# Designing a minibinder against LmbU

The target is LmbU from Actinomycetes, possibly a single domain of the protein.

Target sequence: MHIPAGLTFESWLHIGRNLKLITNSSAWWLGDWLVYGESRFPDRYRLVLEETALDYQTLRNYAWVARRFPAWRRRDALSLQHHAETAALPEAEQDRWLSRAEKEKWSTRRLRAELRQFRELTGAVPRKPPTKVVVSLAEGRGEAWSQAAEAARMPLPDWIAKVLDEAAADAG

Starting binder sequence: SPYAAQKELMVKLNRVSLTLLREEARDPEARRLIDELRAELDEIERLDPRSLEEWQRVFARLASVFAKFIEIDDRFVAQ

This is the structural model for those sequences.
């Protein structure tokens, strides 16, 4: 840990907490912007990817959590990631878990561990591992996709996910 | 600073939103409200916050611009 010249340790901790609060607000705001822009800003992910160090999956996660938690259900004392840990649950369960985490000041790691333990004790089915899909490409198609991803300035896996997410949204 | 980079991003994204909405807005009141928000962004962009309190106010103002954008869209454009 490096403390800048002229600061006490307590002042440094105070600055760190305020930075975290502002960063969390920016993540929620960005998620809200992405959710709202779904039908209005066809290049919204590209614009954000060009301006930040964030990757596509992180932006998708922000949007997903923002969609699951309207502003009045968000806990200022908890991070976006705390909400993300509960986002797949029904609203009543989300509220119960977040209330406990807020009251007892749990980290996200503690919240995740408590959720895992609860699922184990109640016999709940574990979350499925991520779906993995393998596609064998005809000659030349892999190069075309790589060129398209490079033109979009994103890694090929991120580009693939973006294109398929857009197609799935249009089909639904 | 990380604050300045975040401010720049939020200003840019709010401008994109307001520009697109203004192109769709036909009601003169909606267009006036959008122009007020664009002026608010111009003012925010010129700010040079020097404290954490000043930065918090800047980000609250930026969030408010977006909230007001949604209200205008709901009342005048998305109908």
């Amino acid at each position: 840990m490096h403390i800048p010249a002229g600061l006490t340790f307590e002042s440094w901790l105070h600055i760190g907490r305020n930075l975290k609060l502002i960063t969390n607000s920016s993540a929620w705001w960005l998620g809200d912007w992405l959710v709202y822009g779904e039908s209005r800003f066809p290049d919204r992910y590209r614009l954000v990817l060009e301006e930040t160090a964030l990757d596509y999956q992180t932006l998708r996660n922000y949007a997903w959590v923002a969609r699951r938690f309207p502003a009045w259900r968000r806990r200022d004392a908890l991070s976006l990631q705390h909400h993300a840990e509960t986002a797949a649950l029904p609203e009543a369960e989300q509220d119960r878990w977040l209330s406990r985490a807020e009251k007892e000041k749990w980290s996200t790691r503690r919240l995740r561990a408590e959720l895992r333990q609860f699922r184990e004790l109640t016999g709940a089915v574990p979350r499925k591992p991520p779906t993995k899909v393998v596609v064998s490409l005809a000659e030349g198609r892999g190069e075309a996709w790589s060129q398209a991803a490079e033109a979009a300035r994103m890694p090929l896996p991120d580009w693939i996910a973006k294109v398929l997410d857009e197609a799935a949204a249009d089909a639904g | 600073s990380p604050y300045a980079a975040q401010k720049e991003l939020m200003v840019k994204l709010n401008r994109v939103s307001l520009t697109l909405l203004r192109e769709e807005a036909r009601d003169p009141e909606a267009r006036r409200l959008i122009d007020e928000l664009r002026a608010e962004l111009d003012e925010i962009e010129r700010l040079d916050p020097r404290s954490l309190e000043e930065w918090q106010r800047v980000f609250a103002r930026l969030a408010s611009v977006f909230a007001k954008f949604i209200e205008i869209d709901d009342r005048f454009v998305a109908q």

All structures and outcomes here are computed, and none has been confirmed by experiment.

## Helix 3 and the target's Tyr36

Looked at I70K today. Predicted call: enhances binding over the starting design. In the binder's helix 3, Ile70 rests against the target's Tyr36, and Lys70 does the same. Lysine can lay its hydrocarbon stem along a ring while keeping its charge in water, which may suit this spot, but the contacts alone do not explain the gain. I70K is carried forward.

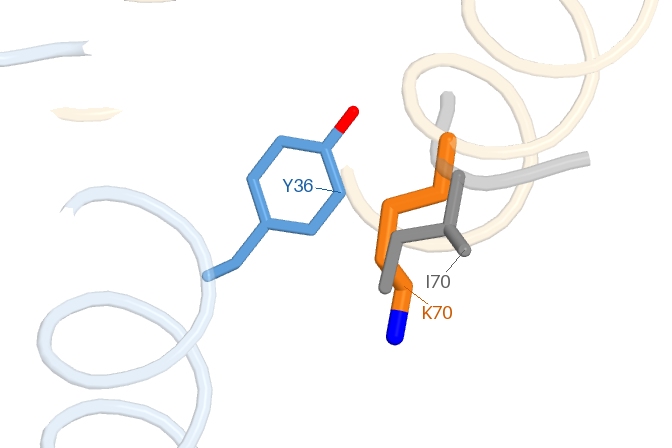
I70K beside the target's Tyr36, with the old side chain in gray, the new one in orange and the target in blue. In every panel, a dashed line is a polar contact in that particular model; some don't hold up in repeat predictions, and the text doesn't count them.

Q56E+D73Y is expected to impair binding severely, compared with the best design so far. Before these helix 3 changes, the binder's Gln56 lies against the target's Ile22, while its Asp73 touches and hydrogen-bonds to the target's Tyr36 and forms a salt bridge with the target's Arg40. The new design cannot be placed reliably on the target, so its contacts are unknown. A charge beside a nonpolar residue could be costly, as could losing the salt bridge, and this pair does not separate the two. Neither change is kept.

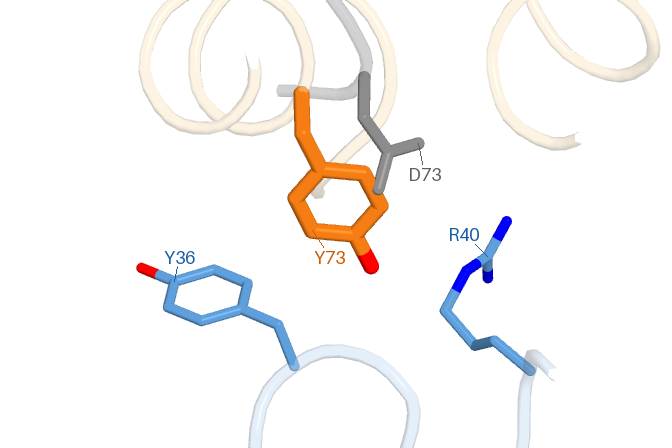
D73Y with the target's Tyr36 and Arg40.

With F66R+F69W in place, the binder is predicted to fall far short of the best design so far. Its Phe66, in helix 3, nestles among the target's Trp29, Asp32, Trp33 and Tyr36, and its Phe69 leans on that same tyrosine. No dependable bound structure emerges after the changes. Arginine may be a poor substitute for a ring in this largely aromatic patch, and tryptophan may be too bulky at position 69. Either could be responsible, and both are dropped.

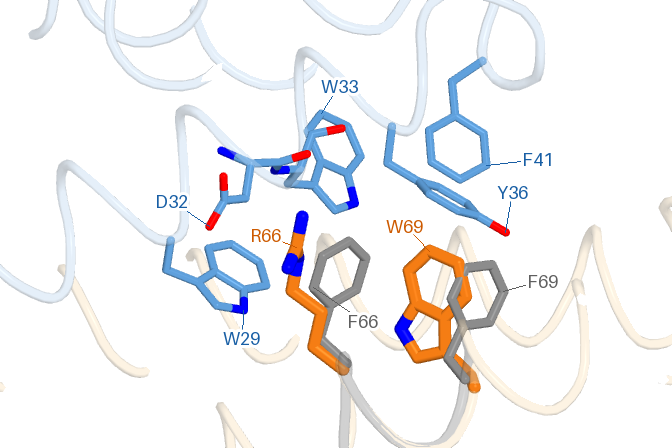
F66R+F69W laid onto the earlier design's pose, among the target's Trp29, Asp32, Trp33, Tyr36 and Phe41.

## The start of helix 3 and the middle of helix 1

The L52R change is predicted to leave affinity for the target about where it is. The binder's Leu52, early in helix 3, touches the target's Asn18, whereas Arg52 finds no lasting partner. Elsewhere, the binder's Gln6 gains a hydrogen bond to the target's Thr23, the binder's Tyr3 leaves the target's Leu19 and Ile22, and the binder's Gln56 also leaves that isoleucine. These shifts may cancel, or the lost contacts may matter little. Leu52 stays.

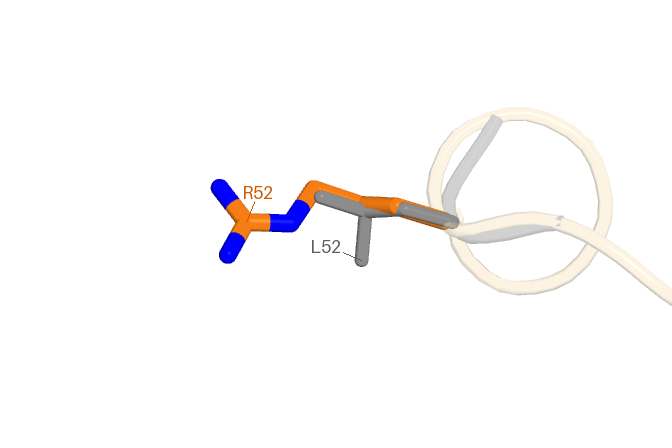
L52R with the old binder laid onto the new pose and no target residue near enough to draw.

Summary line: N14H and binding to the target. Predicted direction: downward. In the binder's helix 1, Asn14 only grazes the target's Trp29, while His14 sits against it. The added contact does not explain the loss, though a rigid ring may be harder to accommodate here than a small amide. Closer contact need not mean a better design, and Asn14 is retained.

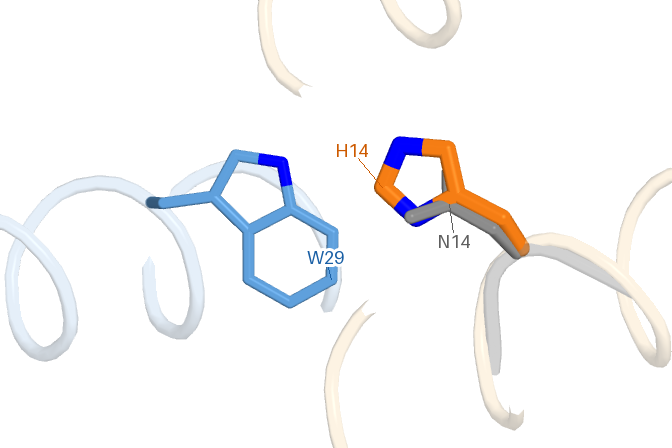
N14H next to the target's Trp29.

## Helix 3 opposite the target's Arg40 and Ser25

Looked at D73S today. Predicted call: reduces binding. The binder's Ser73 hydrogen-bonds to the target's Tyr36 and Arg40, but it lacks aspartate's packing against the tyrosine and its salt bridge to the arginine. The binder's Glu24 loses its own bridge to that arginine too. A neutral hydroxyl seems to replace only part of what the carboxylate offers, and Asp73 stays.

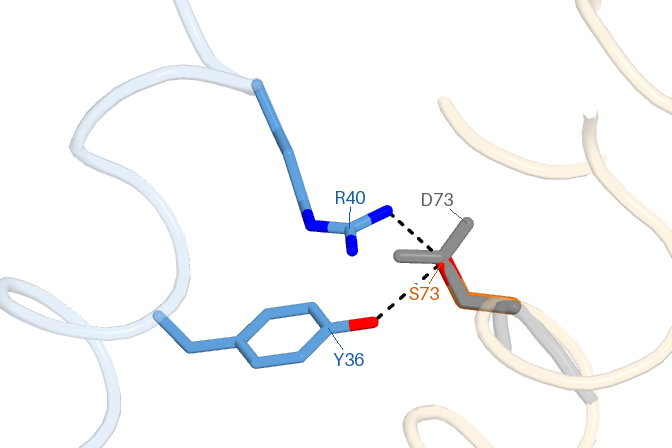
D73S with the target's Tyr36 and Arg40, the old binder laid onto the new pose.

F59H is predicted to improve binding by a wide margin. In the binder's helix 3, Phe59 rests on the target's Ile22, whereas His59 settles against the target's Ser25. Two contacts disappear elsewhere: the binder's Gln56 with the target's Ile22, and the binder's Phe66 with the target's Asp32. Histidine keeps a flat ring but adds nitrogens able to form hydrogen bonds, which plausibly suits the polar surroundings of a serine. F59H joins I70K in the best design so far.

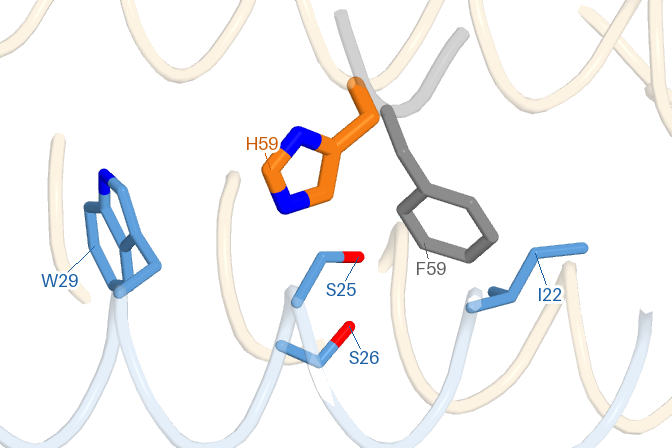
F59H among the target's Ile22, Ser25, Ser26 and Trp29.

## Along the length of helix 3

With L52I in place, the binder is predicted to match the best design so far. The binder's Leu52 now has no persistent contact with the target, and Ile52 has none either. Swapping two similar nonpolar side chains that make no lasting contact would be expected to do little. The change is not kept.

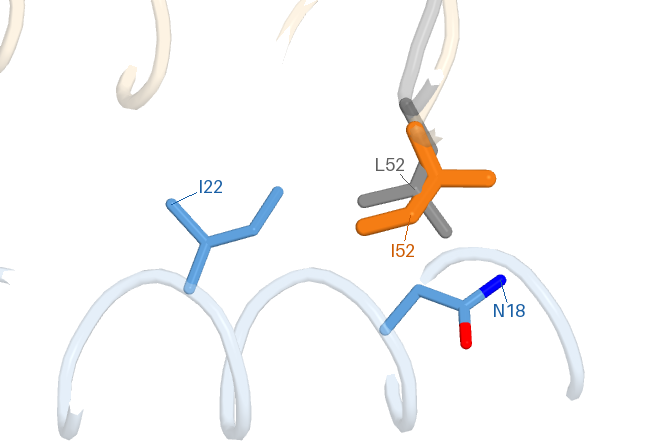
L52I with the target's Asn18 and Ile22.

The L52I+A63S changes leave predicted affinity about the same. Binder position 52 again stays free of the target, and farther along helix 3, Ala63 and Ser63 each just brush the target's Trp29. The added hydroxyl appears to find no useful partner on the target and to cause no crowding. Both changes are set aside.

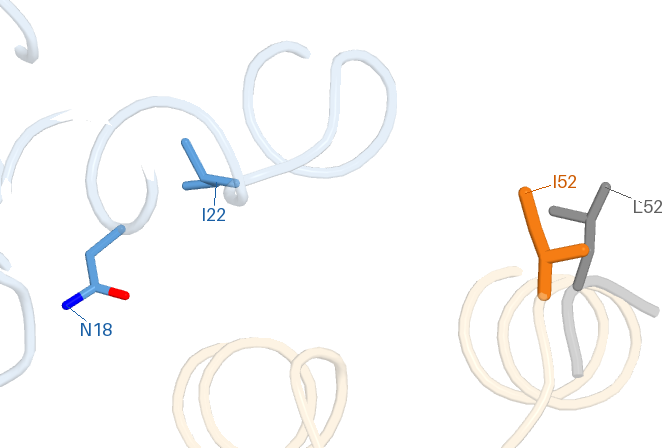
The L52I change of this pair, with the target's Asn18 and Ile22.

Summary line: L62A+D73F and binding to the target. Predicted direction: steeply downward. Beforehand, the binder's Leu62 makes only glancing contact with the target's Trp29, while its Asp73 holds the hydrogen bond to the target's Tyr36 and the salt bridge to the target's Arg40. Afterward, the modelled complex is too uncertain to read. Phenylalanine can make neither polar link, although trimming Leu62 could also loosen the binder's own fold. The pair is discarded.

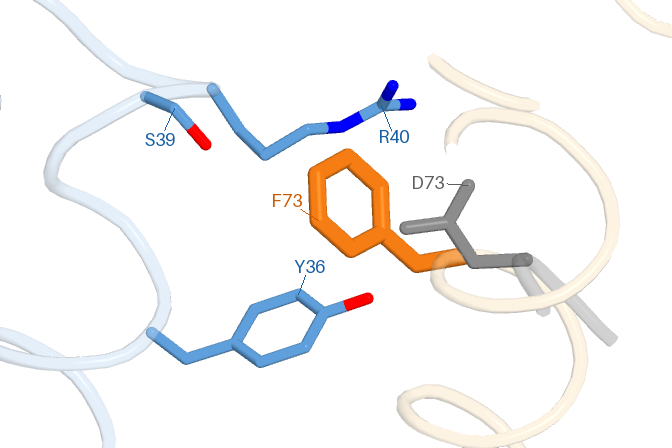
D73F laid onto the earlier design's pose, with the target's Tyr36, Ser39 and Arg40.

Looked at Y3E+D73Y today. Predicted call: greatly reduces binding. The binder's Tyr3, at the start of helix 1, has no stable hold on the target by this stage, whereas its Asp73 engages the target's Tyr36 and Arg40. The changed binder has no trustworthy placement. Suspicion falls on D73Y, which also appears in the poorly faring Q56E+D73Y, but neither design isolates it. Neither change is carried forward.

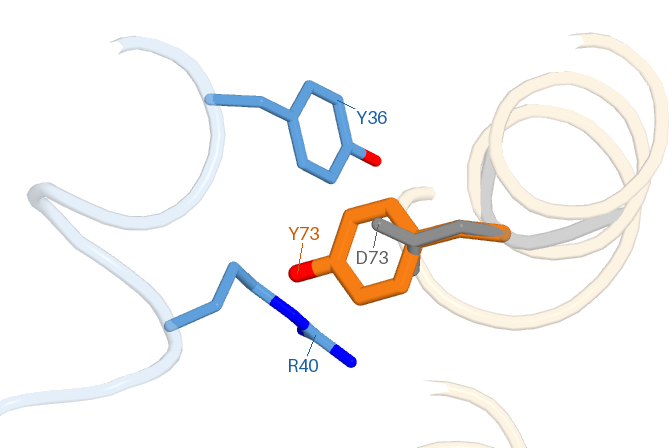
D73Y laid onto the earlier design's pose, beside the target's Tyr36 and Arg40.

D73F alone is predicted to impair binding severely. The binder gives up the carboxylate that links it to the target's Tyr36 and Arg40, and no reliable complex emerges. This change is therefore enough for a large loss without L62A. A likely reason is that a bulky nonpolar ring offers the arginine no countercharge and the tyrosine no ordinary hydrogen bond. Asp73 remains.

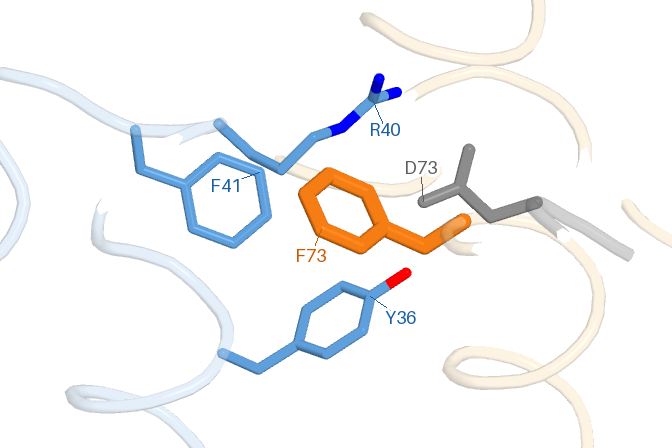
D73F laid onto the earlier design's pose, near the target's Tyr36, Arg40 and Phe41.

With D73E in place, the binder is predicted to underperform the best design so far. Its Glu73 keeps the hydrogen bond to the target's Tyr36 and the salt bridge to the target's Arg40, and also lies against the tyrosine. The binder's Leu9 gains contact with the target's Glu51, while the binder's Glu24 loses its bridge to the arginine. These contacts do not clearly explain the decline. The extra methylene may make the geometry less comfortable, suggesting that length matters along with charge. The change is dropped.

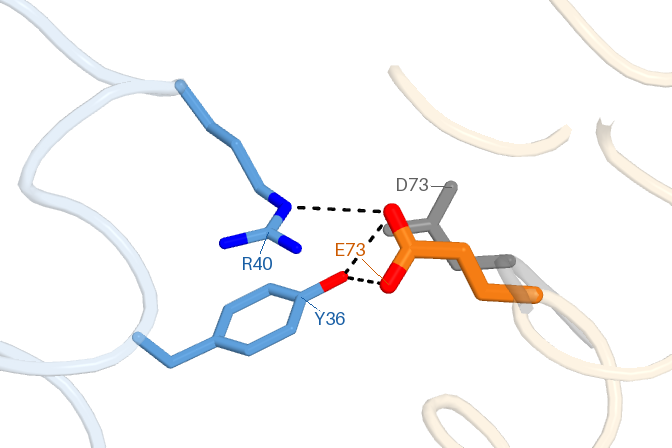
D73E with the target's Tyr36 and Arg40.

The H59T change badly compromises predicted affinity for the target. The binder's His59 sits against the target's Ser25, which the shorter, branched Thr59 scarcely reaches. A new contact between the binder's Phe69 and the target's Phe41 does not make up the difference. Since phenylalanine and threonine both fare far worse than histidine, the position seems to need a ring's reach and polarity together. His59 stays.

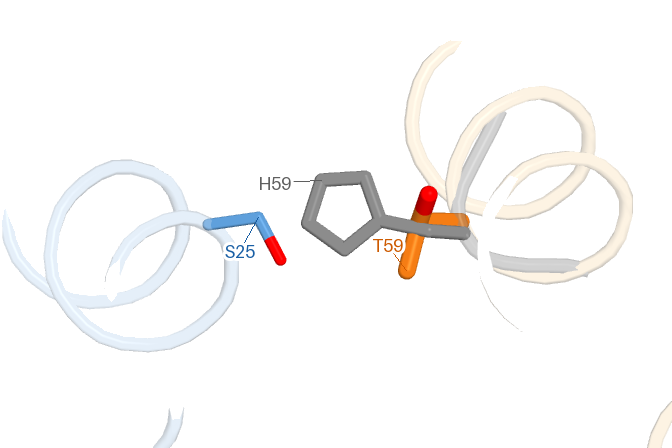
H59T beside the target's Ser25, the old binder laid onto the new pose.

## Helices 1 and 3 around the target's Trp33, Arg40 and Arg44

Summary line: S17D+D74H and binding to the target. Predicted direction: upward. In the binder's helix 1, Ser17 hydrogen-bonds to the target's Trp33 and touches its Phe41. Asp17 keeps that hydrogen bond, rests against the tryptophan instead, and adds a salt bridge to the target's Arg44. In helix 3, the binder's Asp74 and His74 each only skim the target's Tyr36. The binder's Phe66 also regains the target's Asp32, and the binder's Phe69 meets the target's Phe41. The new charge pair is an appealing explanation, but neither change is tested alone, so the credit belongs to the pair. Both are carried forward.

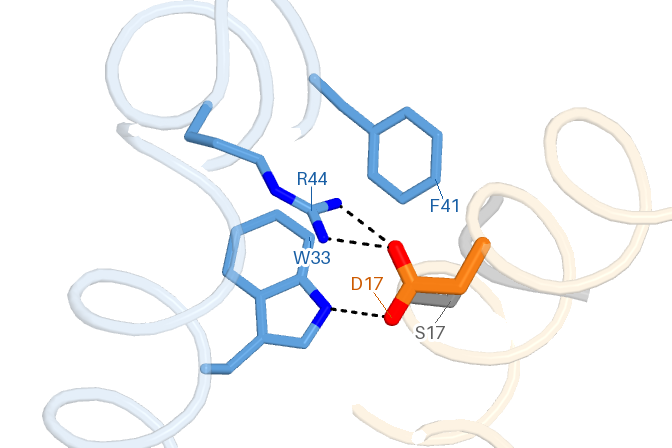
S17D among the target's Trp33, Phe41 and Arg44.

Looked at D73F on this updated binder. Predicted call: greatly reduces binding. Here the binder's Asp73 hydrogen-bonds to the target's Tyr36 and lies against the target's Arg40, with which it forms a salt bridge. With Phe73, the binder again has no credible position on the target. The added salt bridge from helix 1 apparently cannot stand in for these interactions, and Asp73 is kept.

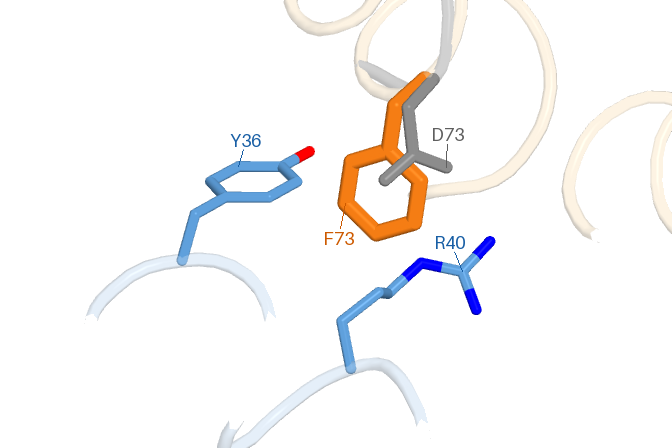
D73F laid onto the earlier design's pose, with the target's Tyr36 and Arg40.

E24D is expected to make little difference to binding. The binder's Glu24, in helix 1, forms a salt bridge with the target's Arg40, while the shorter Asp24 makes no sustained contact. The binder's Asp73 stops packing against that arginine but keeps its salt bridge, which may be sufficient. This also cautions against blaming the D73S and D73E results on the lost Glu24 bridge alone. Glu24 stays.

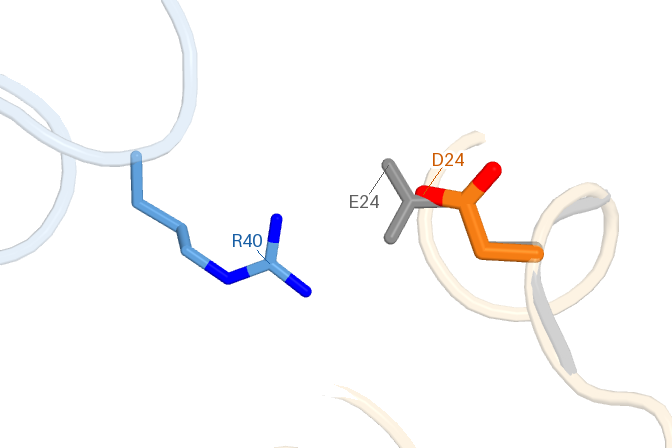
E24D with the target's Arg40, the old binder laid onto the new pose.

With V16M in place, the binder is predicted to draw level with the best design so far. Its Val16, in helix 1, hardly reaches the target's Leu47, while Met16 lies against both that leucine and the target's Trp33. The added contact brings no evident gain, perhaps because holding a flexible methionine still has its own cost. Val16 is retained.

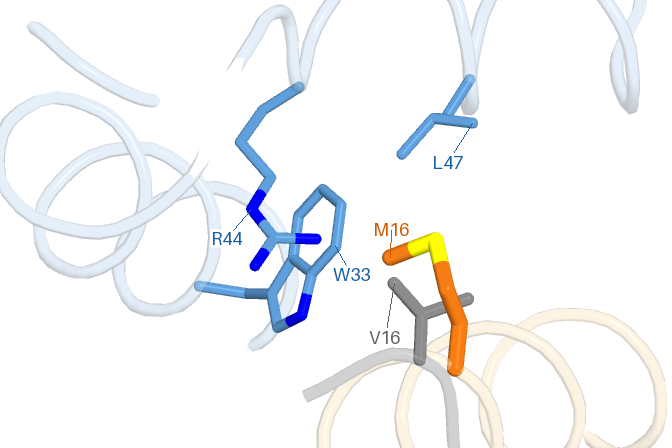
V16M among the target's Trp33, Arg44 and Leu47.

## The whole interface

The best design overall is S17D+F59H+I70K+D74H. It is predicted to bind far better than the starting design, and its interface is modelled with confidence.

Final binder sequence: SPYAAQKELMVKLNRVDLTLLREEARDPEARRLIDELRAELDEIERLDPRSLEEWQRVHARLASVFAKFKEIDHRFVAQ

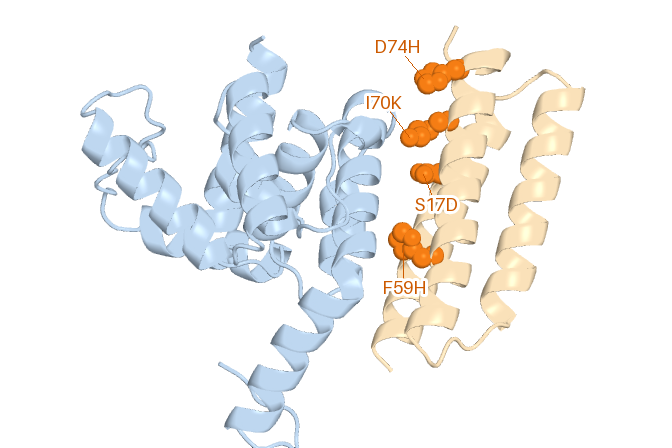
The final complex, with the target in pale blue, the binder in pale orange and the side chains changed by S17D+F59H+I70K+D74H as orange spheres.

The predictions favor a binder that covers the target's aromatic surface with nonpolar side chains. In the final model, the binder's Met10, Leu13 and Phe66 gather on the target's Trp29, and the latter two also meet its Trp33. The binder's Phe66 and Phe69 contact the target's Tyr36, and the binder's Leu20 and Phe69 contact the target's Phe41. Of these binder positions, only 66 and 69 are tested, and only together.

Around this surface, the predictions favor closely fitted polar groups. Binder position 73 does best with a short acid, aspartate, facing the target's Tyr36 and Arg40. Binder position 59 does best with histidine, which in the final model rests on the target's Ser25 and hydrogen-bonds to its backbone. Lysine is preferred to isoleucine at binder position 70. The binder's Asp17, reaching the target's Trp33 and Arg44, is favored in combination with D74H.

On the binder, the predictions argue most strongly against an aromatic ring at 73, threonine or phenylalanine at 59, and the F66R+F69W pair. They also disfavor serine or glutamate at 73 and histidine at 14. The changes tried at 16, 24, 52 and 63 make little predicted difference, even when they add contact with the target.